Minibinder design against an MMB_0454 family protein

The target is an MMB_0454 family protein from Mycoplasmopsis, or possibly one domain of it.

Target sequence: MNILSLNCGLNQIVNIHENAFLNIIDSAIKKHKNIKLISVPKIIFADDQSNISIFLNVKLKSLNKNLINSIQDLQNDLEDLINSTIGIKPTNIQIACLGLV

Starting binder (83 residues): SKNESERNIIRFDFGDFELPFSPGVPEEKVRKHMKKMKEILENPEKREEYIEKLRKKGYSDEEIENLLLFIKLMLEDLEERLN

Predicted starting complex, target first:
Amino acid sequence: MNILSLNCGLNQIVNIHENAFLNIIDSAIKKHKNIKLISVPKIIFADDQSNISIFLNVKLKSLNKNLINSIQDLQNDLEDLINSTIGIKPTNIQIACLGLV
Amino acid sequence: SKNESERNIIRFDFGDFELPFSPGVPEEKVRKHMKKMKEILENPEKREEYIEKLRKKGYSDEEIENLLLFIKLMLEDLEERLN
């Protein structure tokens, strides 16, 4: 079962299922109008349930200046959204840009 | 700093070309990729070799034109970051 387990202090454990992360990722993608998600996000849960790694495949809808910045903005927004929602930063977020839609 | 397995990574993976970008990638490795991009854009023989390789893989002329533009824009972005 793909679950993240967080120690929230005071002997409290919060379990977060994969679907919650998929919803967070969808929310972040919607804010980035030039980026299209090409496949279902891959989320790898650490064996000890302490953190996650996120793998996204995207394409750009149009070619603009600062292509790296466009993808970095999504990466940073997703990291910030996860951190603000669950209190930790993911181990990593890896985004592969596969070209133009 | 973080090790490789704990780093945020951006990768451009299109046509026979892959460019990893992350805080931990050595500048020398990025500059090596930039040199390859520049050769494709500026050297007619290297550009034609790249185009023919893509045709053999089934890319259309329109797709190839977009990939070359993608390489150009990426090189410009990397030059701004490193220079």

The site spans an exposed strand of the target (N92 to C97), a helix (L67 to E79) and nearby loops carrying L63 and L100. The binder's N-terminal loop and first strand run along that strand, while its third helix lies against target L63, L67 and I68.

Nothing here is measured in a lab: both the structures and the effect called for each mutant come from computational prediction. Each mutant is built on and compared with the incumbent, the best design up to that point. Replacements always refer to the binder.

1. I9K and L78F. Loop residue I9 packs on target Q94 and makes backbone hydrogen bonds to Q75, I93 and I95; L78, in helix 3, touches target I68. Computed binding goes down, and both replacements are dropped. The mutant has no reliable placement on the target, so neither the new charge nor the larger ring can be singled out.

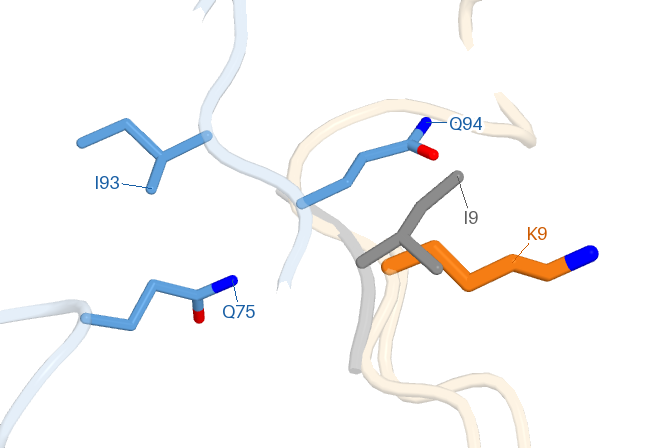
I9K near target Q75, I93 and Q94, with the old side chain gray, the new one orange and target residues blue. Throughout, dashed lines are the polar contacts of just the one model drawn; the text goes by what most predictions agree on, which may be fewer bonds.

2. M74I and D77E, both in helix 3. M74 rests on target L67 and I68, and D77 hydrogen-bonds to their backbone. Predicted binding is improved, making this the incumbent. I74 keeps both contacts, while E77 adds packing on target N66 and a bond to the backbone of N69. The longer acid probably caps the start of the target helix more fully, where backbone NH groups lack partners, though I74 may also contribute.

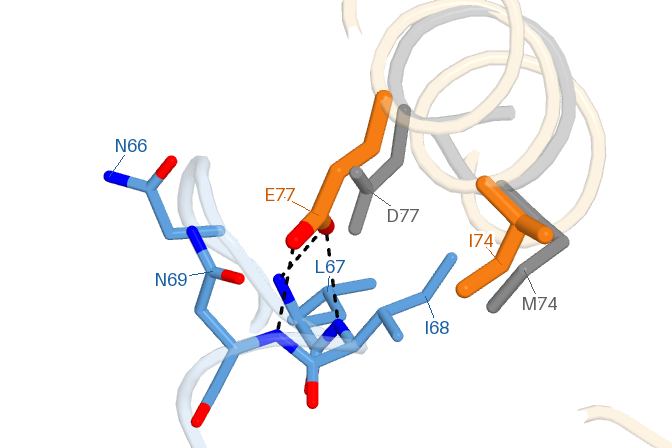
D77E and M74I beside target N66, L67, I68 and N69.

3. K2F and D13N. K2, in the N-terminal loop, has no lasting target contact; D13, in strand 1, pairs with the backbone of target C97. Computed binding goes up, and both are kept. F2 lies on target T91 and N92, and N13 retains the pairing while also touching L98. Either the added ring or the loss of a charge beside a leucine could account for the gain.

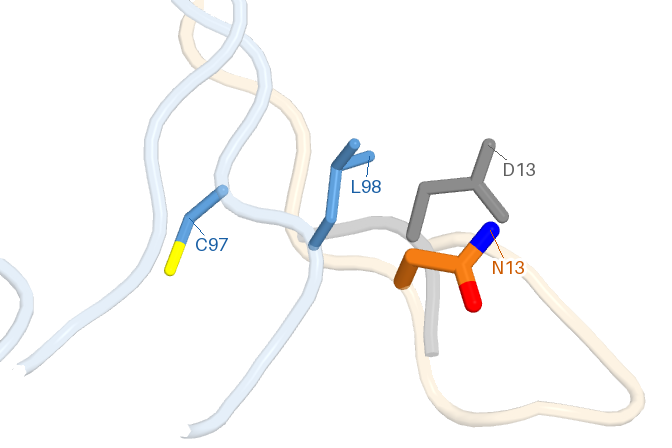
D13N with target C97 and L98.

4. I9V. In the incumbent, I9 holds only its backbone pairing with target I95. The replacement improves predicted binding and is carried forward. V9 keeps the pairing and packs on target Q94, while binder F2 moves from target N92 onto F55, N57 and Q94. Valine suits an extended backbone, and its smaller size may let the loop settle closer.

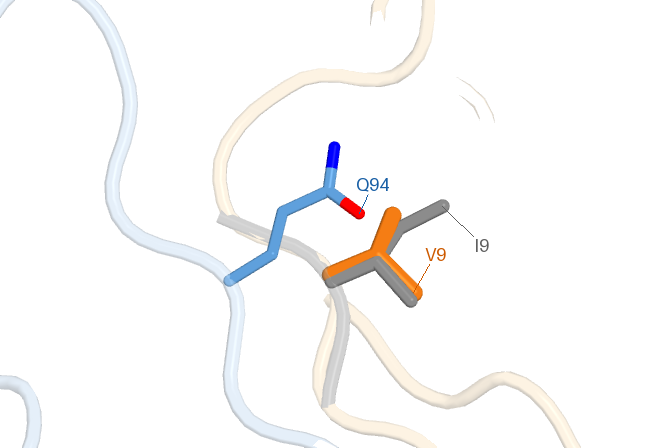
I9V next to target Q94.

5. N66S. Binder N66, in helix 3, packs on target L100. Predicted binding is reduced, so the incumbent stays. S66 only grazes target L63 and L100, and binder F70 loses target C97 and G99, although binder F14 gains contacts there. Serine is probably too short to fill this edge of the interface.

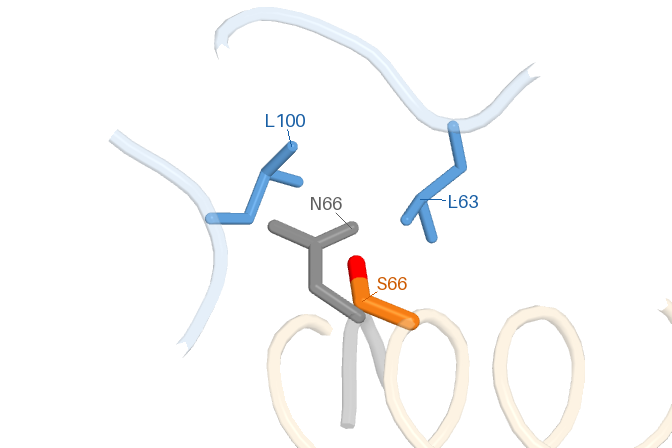
N66S with target L63 and L100.

6. E6Y and E62K. Loop residue E6 makes backbone hydrogen bonds to target N92 and Q94; E62, in helix 3, has no regular partner on the target. Computed binding goes down, and neither is kept. Y6 retains only the Q94 bond, K62 makes no steady contact, and binder F2 loses target N57, Q94 and A96. The loop appears to shift, but this pair alone cannot show which replacement matters.

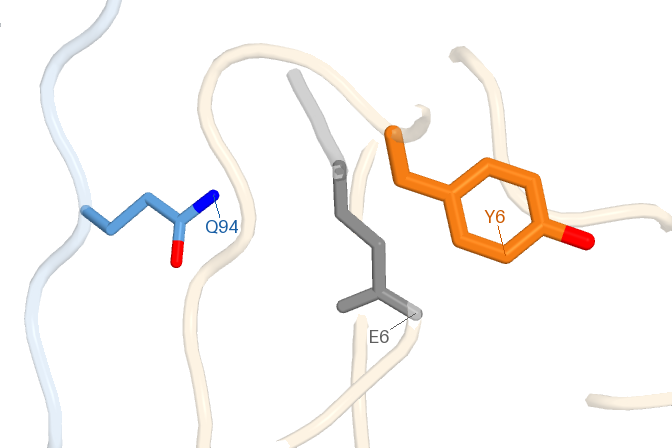
E6Y beside target Q94.

7. N3L. The backbone of loop residue N3 hydrogen-bonds to target Q94. The mutant is set aside because predicted binding is reduced. L3 has no stable contact, and binder F2 leaves target F55, N57 and Q94. Since the lost bond comes from the backbone, leucine probably acts by changing the loop's shape.

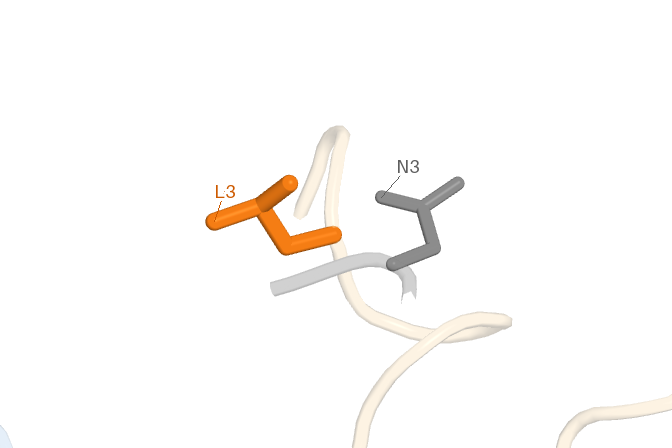
N3L, with the old binder overlaid on the new pose and no target residue near enough to draw.

8. N3L and N66S together, at the residues touching target Q94 and L100 respectively. Computed binding goes down sharply, and the pair is discarded. Again L3 is out of contact and S66 only brushes the target. Each is unfavorable alone, and their costs seem to accumulate.

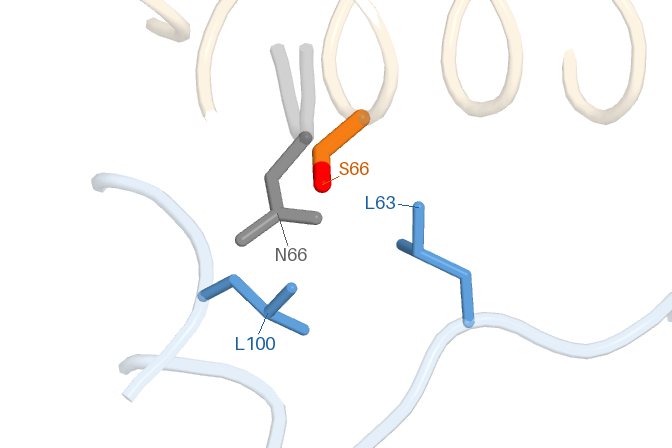
N66S near target L63 and L100.

9. E6Y and H33Q. E6 bonds through its backbone to target N92 and Q94, while H33, in helix 1, has no steady target contact. Predicted binding is greatly reduced, and the incumbent stands. Y6 bonds only to Q94, and Q33 stays off the target. Binder N3 loses its bond to target Q94 and binder E4 its salt bridge to target K42, which suggests a rearranged loop.

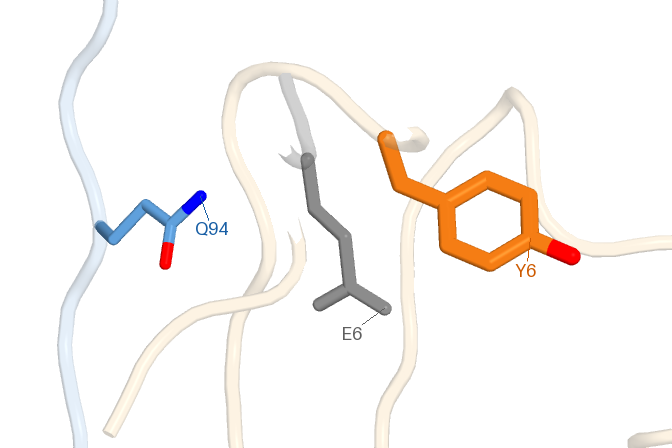
E6Y and target Q94.

10. R11I. In strand 1, R11 pairs with the backbone of target I95 and C97 and packs on A96. Computed binding goes down, so arginine remains. I11 preserves all of this and adds target Q94, but binder F2 loses target F55, N57 and A96. The branched side chain may displace that ring.

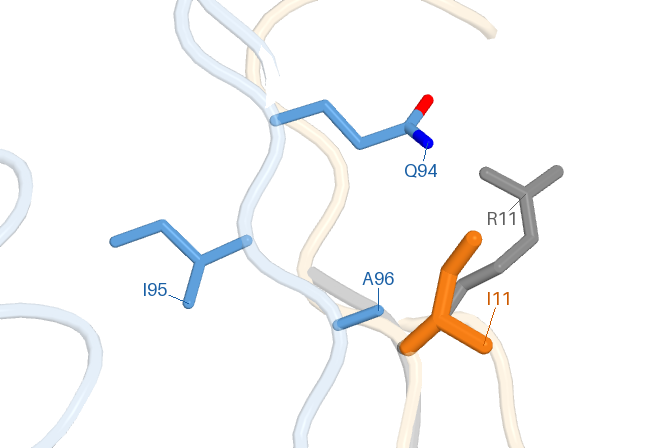
I11 replacing R11 alongside target Q94, I95 and A96.

11. E4K and E6D. Loop residue E4 forms a salt bridge with target K42, packs on I44 and F55 and bonds through its backbone to N92; E6 bonds to target N92 and Q94. There is a large reduction in predicted binding, and both are dropped. K4 loses its hold, and D6 only skims target T91 and N92. Repulsion between binder K4 and target K42 is plausible, but D6 may share the cost.

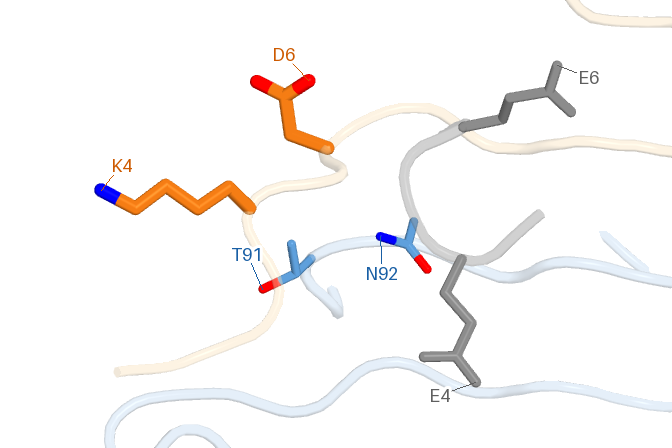
E4K and E6D near target T91 and N92, with the old binder overlaid on the new pose.

12. I74F and E77R. In helix 3, I74 packs on target L67 and I68, and E77 caps the target backbone from L67 to N69. Computed binding goes far down, leaving the incumbent in place. F74 touches the same two residues, whereas R77 turns to target K65. Arginine cannot accept hydrogen bonds from backbone NH groups, a likely cause, although the bulk of F74 is not tested separately.

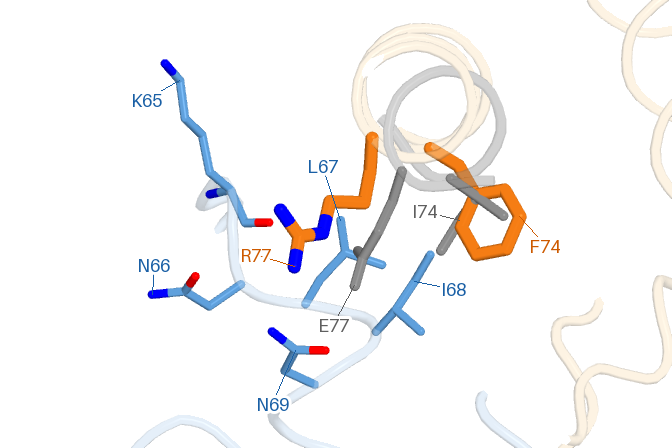
E77R and I74F with target K65 through N69.

13. E6Y alone, at the position bonded to target N92 and Q94. Predicted binding is strongly reduced, and the mutant is not kept. Y6 holds only Q94, and binder E4 loses target K42 and I44, while binder R7 gains a bond to the backbone of target P90. In this background tyrosine is costly by itself, perhaps by repositioning the loop.

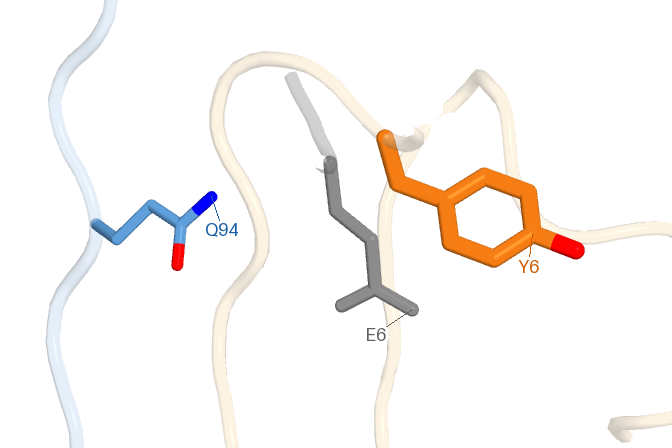
E6Y shown with target Q94.

14. E4K and R81Q. E4 forms the salt bridge to target K42; R81, in helix 3, packs on target I68 and hydrogen-bonds to N69 and Q72. Computed binding goes down steeply, and neither is retained. K4 is again off the target, and Q81 scarcely reaches target I68 and N69. The charge reversal and the shorter side chain could each contribute.

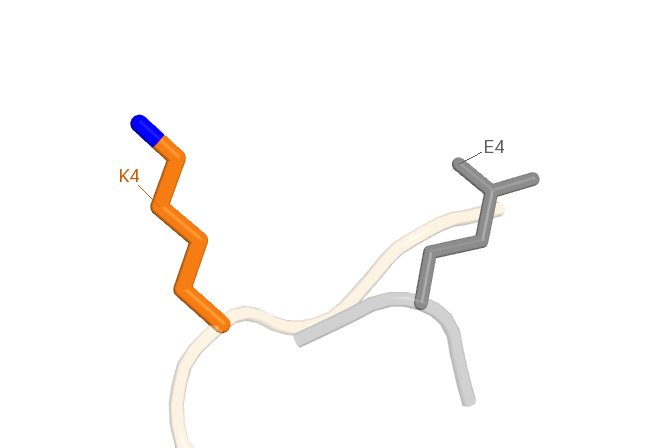
E4K, with the old binder overlaid on the new pose and no target residue within drawing range.

15. E6Y and L82Y. E6 bonds to target N92 and Q94, and L82, in helix 3, has no persistent target contact. Predicted binding is improved, and this becomes the incumbent. Y6 again bonds only to Q94, and Y82 stays off the target. Binder E4 loses its salt bridge, while binder R7 gains one with target E79 and a bond to the backbone of P90. Comparison with mutant 13 shows that L82Y makes the difference when Y6 is present, but its contacts do not explain why.

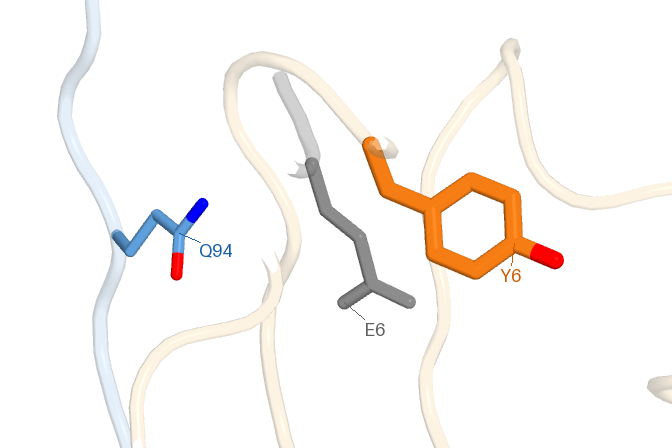
E6Y adjacent to target Q94.

16. N13A and E77A. N13 pairs with target C97 and touches L98; E77 caps the target helix and packs on N66 and I68. Computed binding goes down by a wide margin, so both are discarded. A13 keeps only its backbone pairing, and A77 only a contact with target I68. As in mutant 12, losing the cap is a likely cause, though not an isolated one.

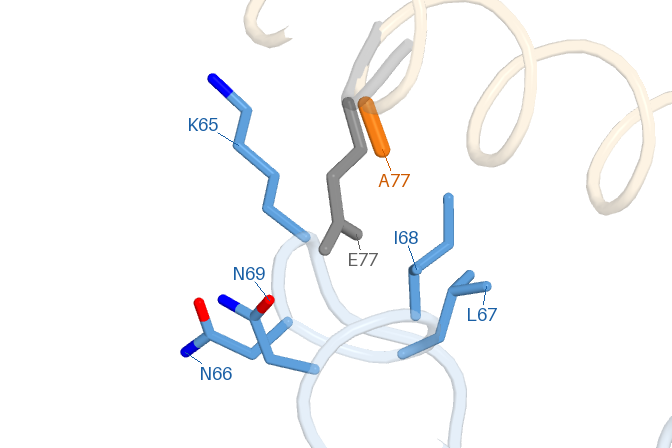
E77A with target K65 through N69.

17. F12M. In strand 1, F12 packs on target I68 and C97. Predicted binding is much reduced, and phenylalanine stays. M12 touches only C97, and binder R7 loses its salt bridge to target E79. The flat, rigid ring probably spans the space between target strand and helix better than flexible methionine.

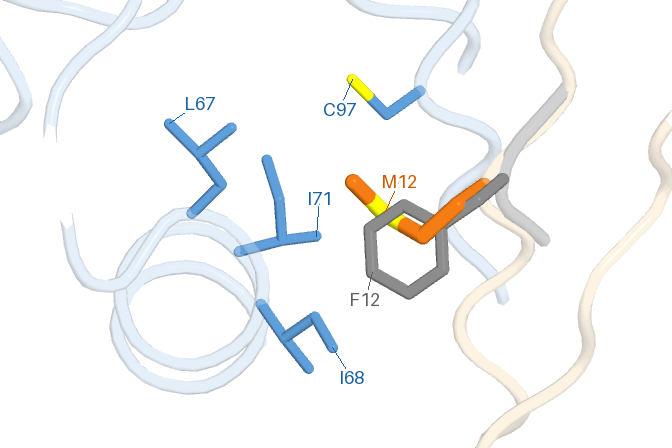
F12M among target L67, I68, I71 and C97.

The best design overall is mutant 15, carrying K2F, E6Y, I9V, D13N, M74I, D77E and L82Y. Its modelled interface is confident, and its predicted binding is greatly improved over the start.

Final binder: SFNESYRNVIRFNFGDFELPFSPGVPEEKVRKHMKKMKEILENPEKREEYIEKLRKKGYSDEEIENLLLFIKLILEELEERYN

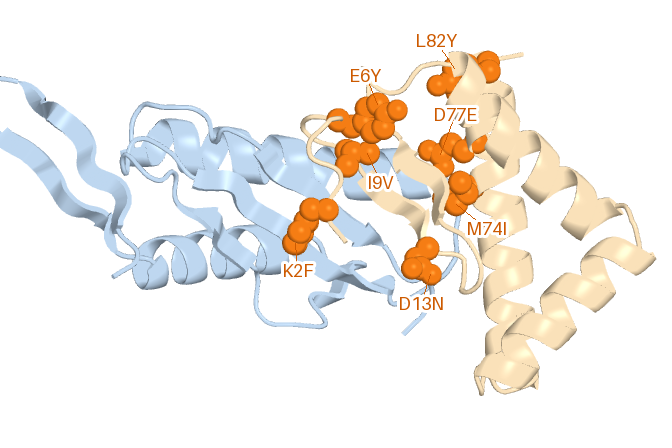
The whole final complex, with the target pale blue, the binder pale orange and side chains that differ from the start as orange spheres.

For this target, the predictions favor a binder strand that pairs with target I95 and C97, with valine at binder position 9, arginine at 11 and phenylalanine at 12. Binder I10, F70, L73, I74 and L78 supply nonpolar cover for the target helix and L63. The predictions also favor asparagine over serine at binder position 66 and, on evidence from paired replacements, glutamate at 77 to cap the target helix and arginine at 81 to reach target N69 and Q72.

The binder's N-terminal loop is sensitive to context. The favored version has F2, N3 and E4, and Y6 comes out ahead only alongside Y82. The predictions argue against leucine at binder position 3, isoleucine at 11 and methionine at 12, and, less directly, against lysine at 4 or 9 and any side chain at 77 that cannot accept the capping hydrogen bonds.